# Side-chain changes in a nanobody against aspartate 1-decarboxylase

Target, bacterial aspartate 1-decarboxylase: MQKQMLGGKIHRVTVTEACIDYPGSITIDKKLMDAADILPHEKVLIANLNNGSRIESYAIPGPAGSGVICLNGGAAKHGKAGDIIIILTFVVLTAAEAKRHKPKVVYVDAENRVVRRGK

Starting nanobody: QVQLVESGGGMVQPGGSLRLSCAASGFPVSSRIMSWVRRAPGKGPEWVSTIFSQHGSINYADSVKGRFTISRDNAKNTLYLQMNSLKPEDTALYYCAARGEYDFLGHWGQGTQVTVSS

Modelled complex:
Amino acid sequence: MQKQMLGGKIHRVTVTEACIDYPGSITIDKKLMDAADILPHEKVLIANLNNGSRIESYAIPGPAGSGVICLNGGAAKHGKAGDIIIILTFVVLTAAEAKRHKPKVVYVDAENRVVRRGK
Amino acid sequence: QVQLVESGGGMVQPGGSLRLSCAASGFPVSSRIMSWVRRAPGKGPEWVSTIFSQHGSINYADSVKGRFTISRDNAKNTLYLQMNSLKPEDTALYYCAARGEYDFLGHWGQGTQVTVSS
């Protein structure tokens, strides 16, 4: 038996641009991708807290530390600059793997920078 | 055709200031995400600052925050980087970059050299 488990989560990031003219994807600050264990071209689920939209796309890395979150192509029809979104990945694991799995959850400040925890 | 030409580099003492310019042609600077990137001797490119076209937000690398200011003049179709309180570690070739179709840093100029030394 295999289970679909939360892999990574980038919680409540601000969309910086929505660019219909670019190929469909989501551009994500590389520091956020690394913190959430999200690889280039990995499938992501995007939940928009402002309009309730939920879409699938794939991640493209942007400059590390830039705070970039760009909705590109068709994804741009599902949000705009200033919207708050959640970016999720899911992994398929056996029950044994799932028992030892810990998702990578990332929280950010107003500039989309990773917030340090418990330090 | 997208073209970016940087200017305004030079030699300056620590604590000094410079303003870099990036003349753009082929597109309005207001219509694209614009960035400054630098390459120090023997190092790979380091992102410095970005100005977004829609939200108007501006982000800086931690190493330059509070000292550098990115701006644009839409009438002159020019991007600027005001660099204050310069340090020797700011010595680099500075590039202007515009968002390309696939790459966030997709179109680059030739760069302008900034040297900070006594």
């Amino acid at each position: 038996m295999q289970k679909q488990m939360l892999g990574g989560k980038i919680h409540r990031v601000t969309v910086t641009e929505a660019c219909i003219d670019y190929p469909g994807s989501i551009t994500i600050d590389k520091k956020l991708m690394d913190a959430a264990d999200i690889l280039p071209h990995e499938k992501v689920l995007i939940a928009n807290l402002n309009n309730g939209s939920r879409i699938e796309s794939y991640a493209i890395p942007g400059p590390a530390g830039s705070g970039v979150i760009c909705l590109n192509g068709g994804a741009a029809k599902h949000g705009k600059a200033g919207d708050i979104i959640i970016i999720l990945t899911f992994v398929v694991l056996t029950a044994a793997e799932a028992k030892r799995h810990k998702p990578k959850v990332v929280y950010v400040d107003a500039e989309n920078r990773v917030v340090r925890r418990g330090k | 055709q997208v073209q970016l030409v940087e200017s305004g580099g030079g030699m300056v003492q620590p604590g000094g200031s410079l303003r870099l310019s990036c003349a753009a042609s082929g597109f309005p600077v207001s219509s694209r995400i614009m960035s400054w990137v630098r390459r120090a001797p023997g190092k790979g490119p380091e992102w410095v600052s970005t100005i977004f076209s829609q939200h108007g937000s501006i982000n800086y690398a931690d190493s330059v925050k509070g000292r550098f200011t990115i701006s644009r003049d839409n009438a002159k179709n020019t991007l600027y980087l005001q660099m204050n309180s310069l340090k020797p570690e700011d010595t680099a070739l500075y590039y202007c970059a515009a968002r390309g179709e696939y790459d966030f840093l997709g179109h680059w100029g030739q760069g302008t050299q900034v040297t900070v030394s006594s």

The site spans strands and loops. The binder's CDR1 and CDR2 meet target Glu17 and its neighbours, CDR3 lies against target Tyr22, Pro23 and Pro63, and the framework reaches target Glu111 and Arg113. Numbering is sequential along each chain, not by an antibody scheme.

All structures and shifts in binding here are computed, not measured. Each variant is compared with the baseline, the best design so far.

## Ser57→Arg + Asn59→His

In CDR2, Ser57 has no steady partner, while Asn59 touches target Ser66 and hydrogen-bonds to its backbone. The variant comes out ahead in the prediction and becomes the baseline. Arg57 reaches target Thr16, and His59 keeps the hydrogen bond while resting against target Gly67. The larger side chains may fill the interface better, though neither can be credited alone.

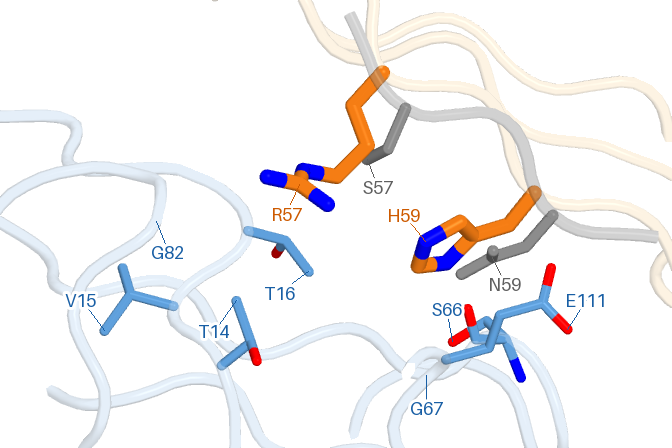
Ser57→Arg + Asn59→His, with old side chains gray, new ones orange, and target residues including Thr16, Ser66 and Gly67 blue. The close-ups each come from a single predicted structure, whose polar contacts are dashed; the text goes by what most predictions agree on, which may be fewer bonds.

## Arg57→His

Binder Arg57 leans on target Thr16. With histidine there, the design scores far below the baseline. His57 finds no lasting contact, perhaps because it lacks arginine's reach and dependable positive charge.

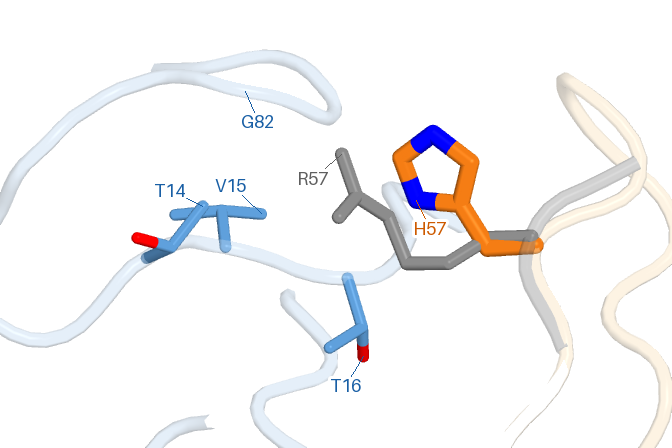
Arg57→His beside target Thr14, Val15 and Thr16.

## Arg57→Ser + Glu101→Tyr

Arg57 touches target Thr16, and Glu101 in CDR3 touches target Pro23. The prediction is about level, so the baseline stays. Ser57 loses its partner, while Tyr101 lies against target Tyr22 and Pro23. Added aromatic packing may offset a loss at position 57.

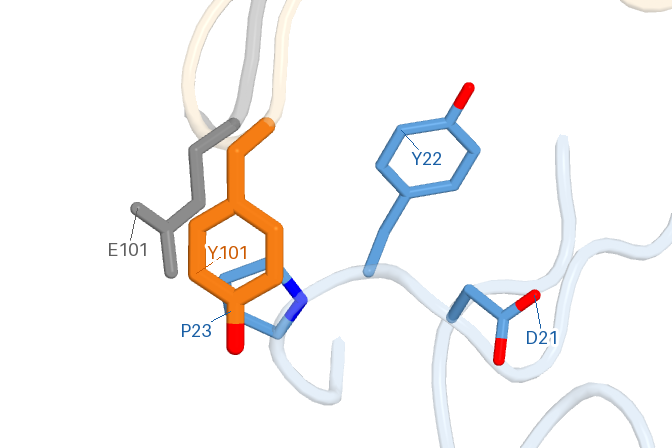
Glu101→Tyr beside target Tyr22 and Pro23.

## Phe52→Leu

The ring of Phe52 in CDR2 spans target Thr16, Glu17 and Val68. By the model, the leucine variant is far less likely to bind. Leu52 retains only Glu17, and binder Ile33, Gln54 and Arg57 also lose contacts. A broad ring seems to support the surrounding interface in a way leucine cannot.

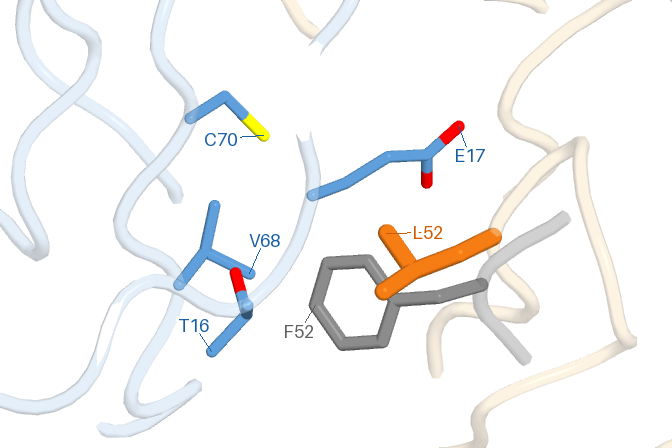
Phe52→Leu among target Thr16, Glu17 and Val68.

## Arg99→Trp

Arg99 in CDR3 lies against target Tyr22 and hydrogen-bonds to target Asn72. Tryptophan comes out behind in the prediction. The binder shifts, and Trp99 meets target Tyr22, Thr27 and Pro63, bonding to Tyr22 through its own backbone. The extra packing apparently cannot replace the polar link to Asn72.

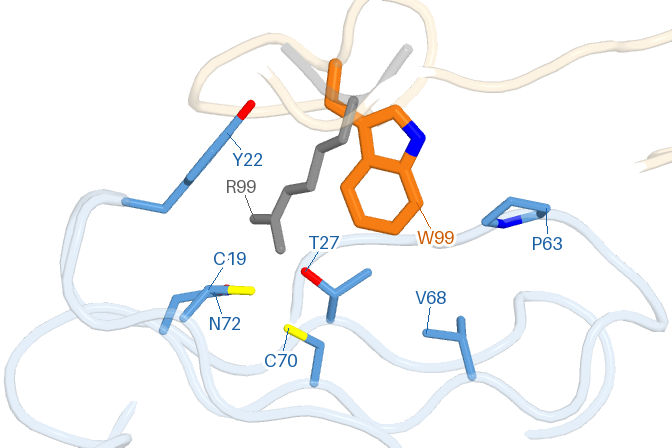
Arg99→Trp with target Tyr22, Thr27, Pro63 and Asn72.

## Arg32→Tyr + Arg57→Ser

Arg32 in CDR1 only grazes target Tyr22, while Arg57 rests on target Thr16. This pair scores far below the baseline. The binder cannot be placed reliably, so contacts offer no explanation. Ser57 also appears in the level variant above, which casts suspicion on Tyr32 without isolating it.

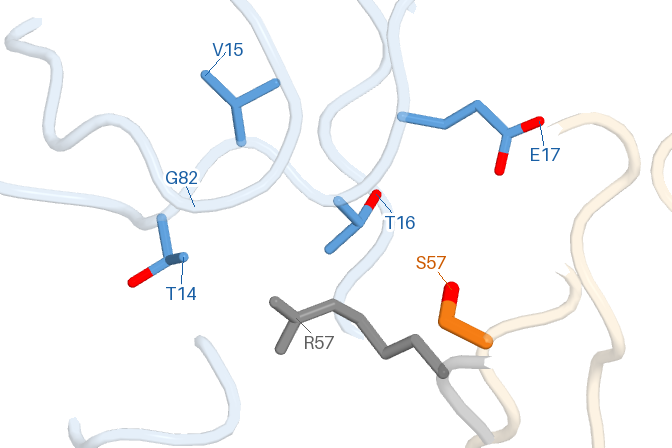
Arg57→Ser near target Thr14, Thr16 and Glu17.

## Phe52→Ser

Here serine replaces the binder ring that covers target Thr16, Glu17 and Val68. The prediction puts the variant far behind, with no dependable binding arrangement. As with leucine, the loss of a wide nonpolar surface is a plausible cause.

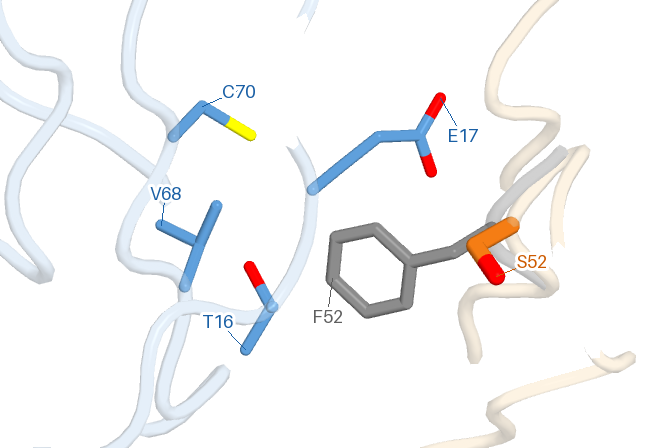
Phe52→Ser, laid onto the baseline's pose, with target Thr16, Glu17 and Val68.

## Arg99→Tyr + Glu101→Asp

In CDR3, Arg99 engages target Tyr22 and Asn72, and Glu101 meets target Pro23. The model rates this variant far less likely to bind. In a shifted pose, Tyr99 sits on target Gly62 and Pro63, while Asp101 merely brushes target His41 and Ile60. Losing the original contacts probably unseats the loop, though either change could be responsible.

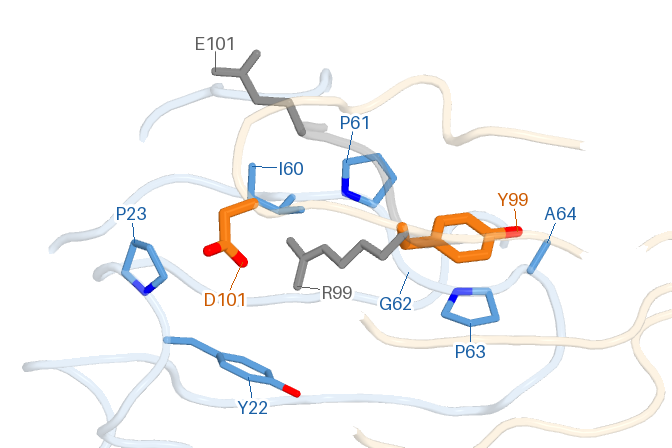
Arg99→Tyr + Glu101→Asp near target Tyr22, Gly62 and Pro63, with the old binder laid onto the new pose.

## Arg99→Met

Methionine puts a flexible, uncharged chain where binder Arg99 meets target Tyr22 and Asn72. It scores below the baseline. Met99 keeps the Tyr22 contact but not the Asn72 hydrogen bond, again suggesting that arginine's polar tip matters. A new salt bridge from binder Arg57 to target Glu17 comes with lost packing elsewhere.

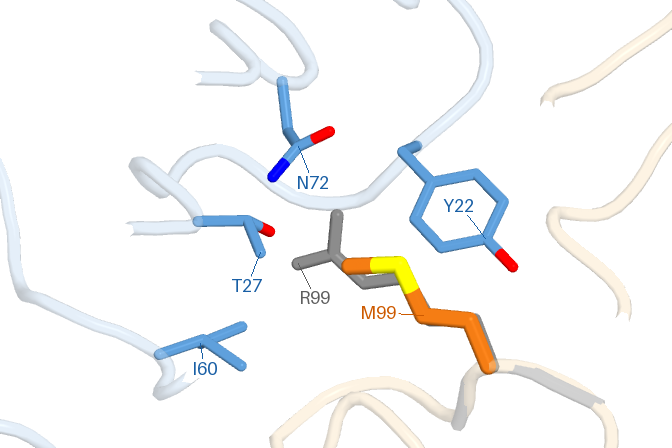
Arg99→Met near target Tyr22 and Asn72, with the old binder laid onto the new pose.

## Gln54→Arg

Gln54 in CDR2 lies against target Glu17, bonds to it through its own backbone, and hydrogen-bonds to the backbone of target Ala18. Arginine falls behind in the prediction. It only skims target Ile20, and binder Ser53 loses its hydrogen bonds to Glu17. Despite a complementary charge, arginine may be too long to fit here.

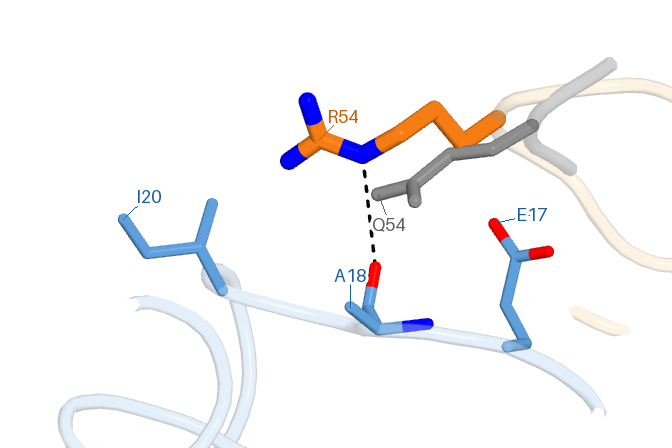
Gln54→Arg near target Glu17, Ala18 and Ile20, with the old binder laid onto the new pose.

## Ser53→Tyr

Ser53 in CDR2 hydrogen-bonds to target Glu17 through both backbone and side chain. Tyrosine makes binding less likely, by the model. Tyr53 instead bonds to target Asp21 and touches target Tyr22. These contacts seem a poor trade for a small hydroxyl held close to the Glu17 carboxylate.

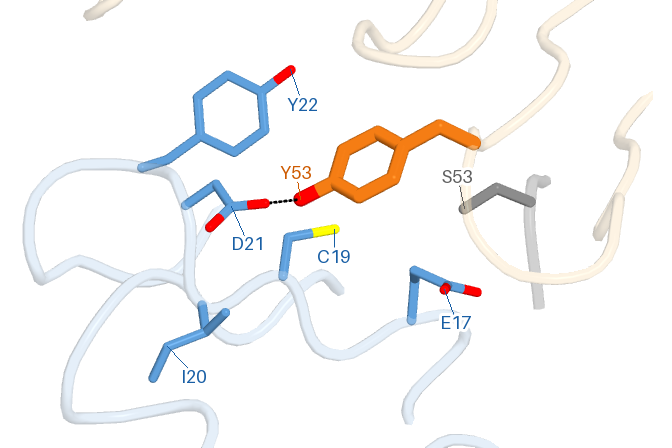
Ser53→Tyr with target Glu17, Asp21 and Tyr22.

## Gln54→Tyr

A ring now replaces binder Gln54, the partner of target Glu17 and Ala18. The result scores far below the baseline. Tyr54 keeps the Glu17 contacts and touches target Ala81, but the Ala18 hydrogen bond disappears. Arginine loses that bond too, suggesting that an amide suits this stretch of target backbone.

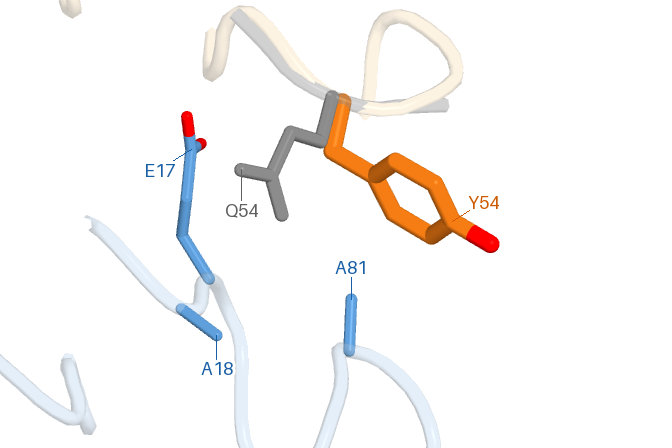
Gln54→Tyr beside target Glu17, Ala18 and Ala81.

## His55→Asn

In the baseline, His55 of CDR2 makes only glancing contact with target Ala81. The asparagine variant is more likely to bind, by the model, and is carried forward. Asn55 settles against Ala81, and binder Arg57 gains a hydrogen bond to the backbone of target Ala110. The smaller side chain may let the loop sit more snugly.

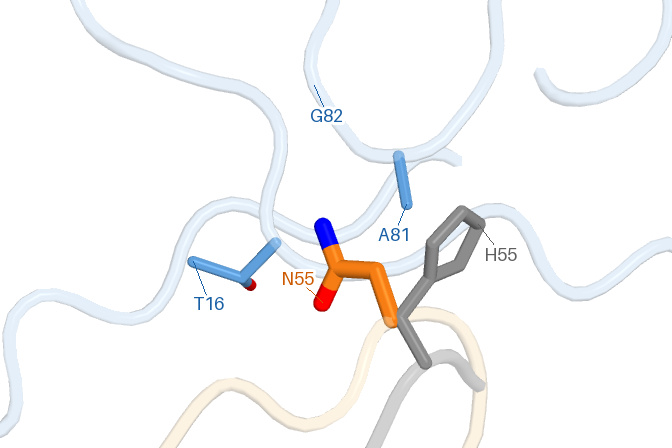
His55→Asn beside target Thr16, Ala81 and Gly82.

## Ile33→Ser

Ile33 in CDR1 presses a hydrocarbon side chain against target Glu17. Serine scores above the baseline and is kept. Ser33 hydrogen-bonds to Glu17, and a hydroxyl is probably the better neighbour for a carboxylate. Binder Asn55 gains a bond to the backbone of target Ala81 and binder Phe104 reaches target Cys70, although the backbones of binder Ser53 and Gln54 release Glu17.

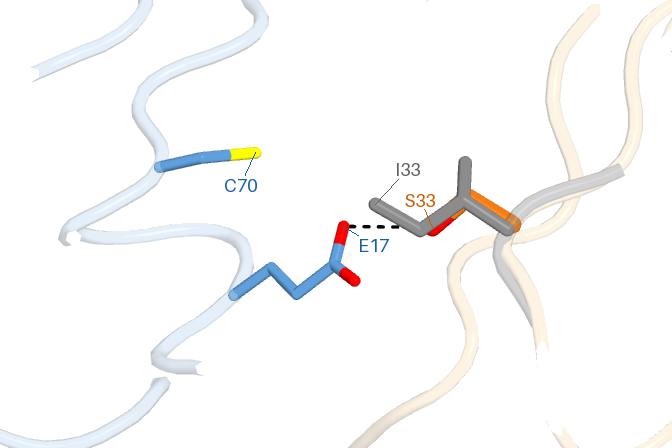
Ile33→Ser with target Glu17 and Cys70.

## Arg99→Ser + Gly100→Asn

In CDR3, Arg99 holds target Tyr22 and Asn72, while Gly100 scarcely reaches Tyr22. The pair comes out behind in the prediction. Both new residues only graze Tyr22, and the Asn72 bond is gone. That fits the other replacements of Arg99, though losing glycine's flexibility could also contribute.

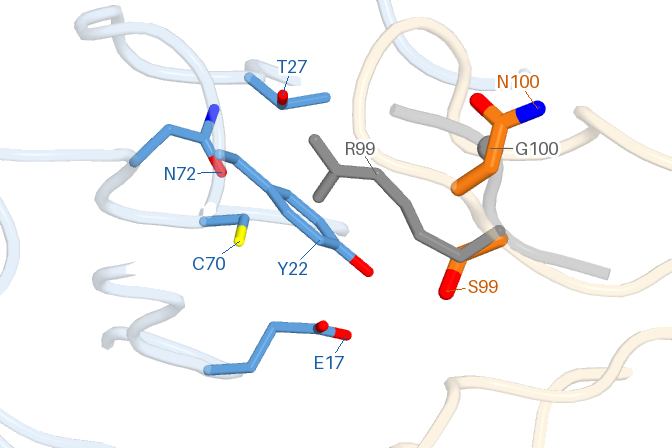
Arg99→Ser + Gly100→Asn near target Tyr22 and Asn72.

## Gln54→Asn + Phe104→Leu

Binder Gln54 now contacts target Glu17, Ala18 and Ala81, and Phe104 in CDR3 covers target Pro63, Val68 and Cys70. The variant scores below the baseline. Asn54 preserves glutamine's contacts, but Leu104 misses Cys70 and binder Asn55 loses its bond to Ala81. Either smaller side chain might loosen the fit.

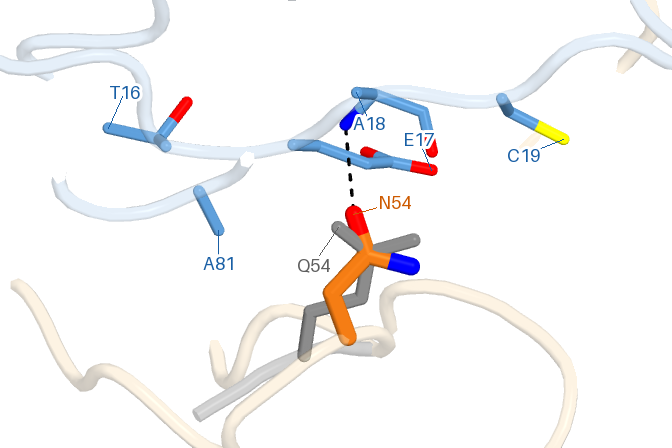
Gln54→Asn beside target Glu17, Ala18 and Ala81.

## Ile33→Ser + His55→Asn + Ser57→Arg + Asn59→His

The best design of the series carries these four changes. It comes out far ahead of the start in the prediction, with a confidently modelled interface.

Its sequence: QVQLVESGGGMVQPGGSLRLSCAASGFPVSSRSMSWVRRAPGKGPEWVSTIFSQNGRIHYADSVKGRFTISRDNAKNTLYLQMNSLKPEDTALYYCAARGEYDFLGHWGQGTQVTVSS

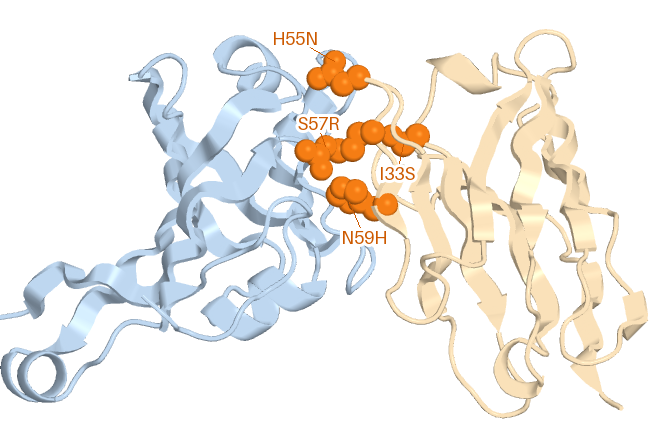
The whole final complex, target pale blue and binder pale orange, with side chains that differ from the start as orange spheres.

## What this target wants from a binder

Around target Glu17, Ala18 and Ala81, the predictions favour modestly sized hydrogen-bonding side chains: serines at binder positions 33 and 53, glutamine at 54 and asparagine at 55. Over target Val68 they favour the ring of binder Phe52 and, less certainly, that of Phe104.

Arginine is preferred at binder position 99, where it links target Tyr22 and Asn72. It also suits position 57, alongside His59, where it reaches target Thr16 and Ala110.

The predictions argue against shrinking binder Phe52, placing bulky residues at 53 or 54, putting histidine at 57, or giving up the polar tip of Arg99, even when the replacement makes new contacts of its own.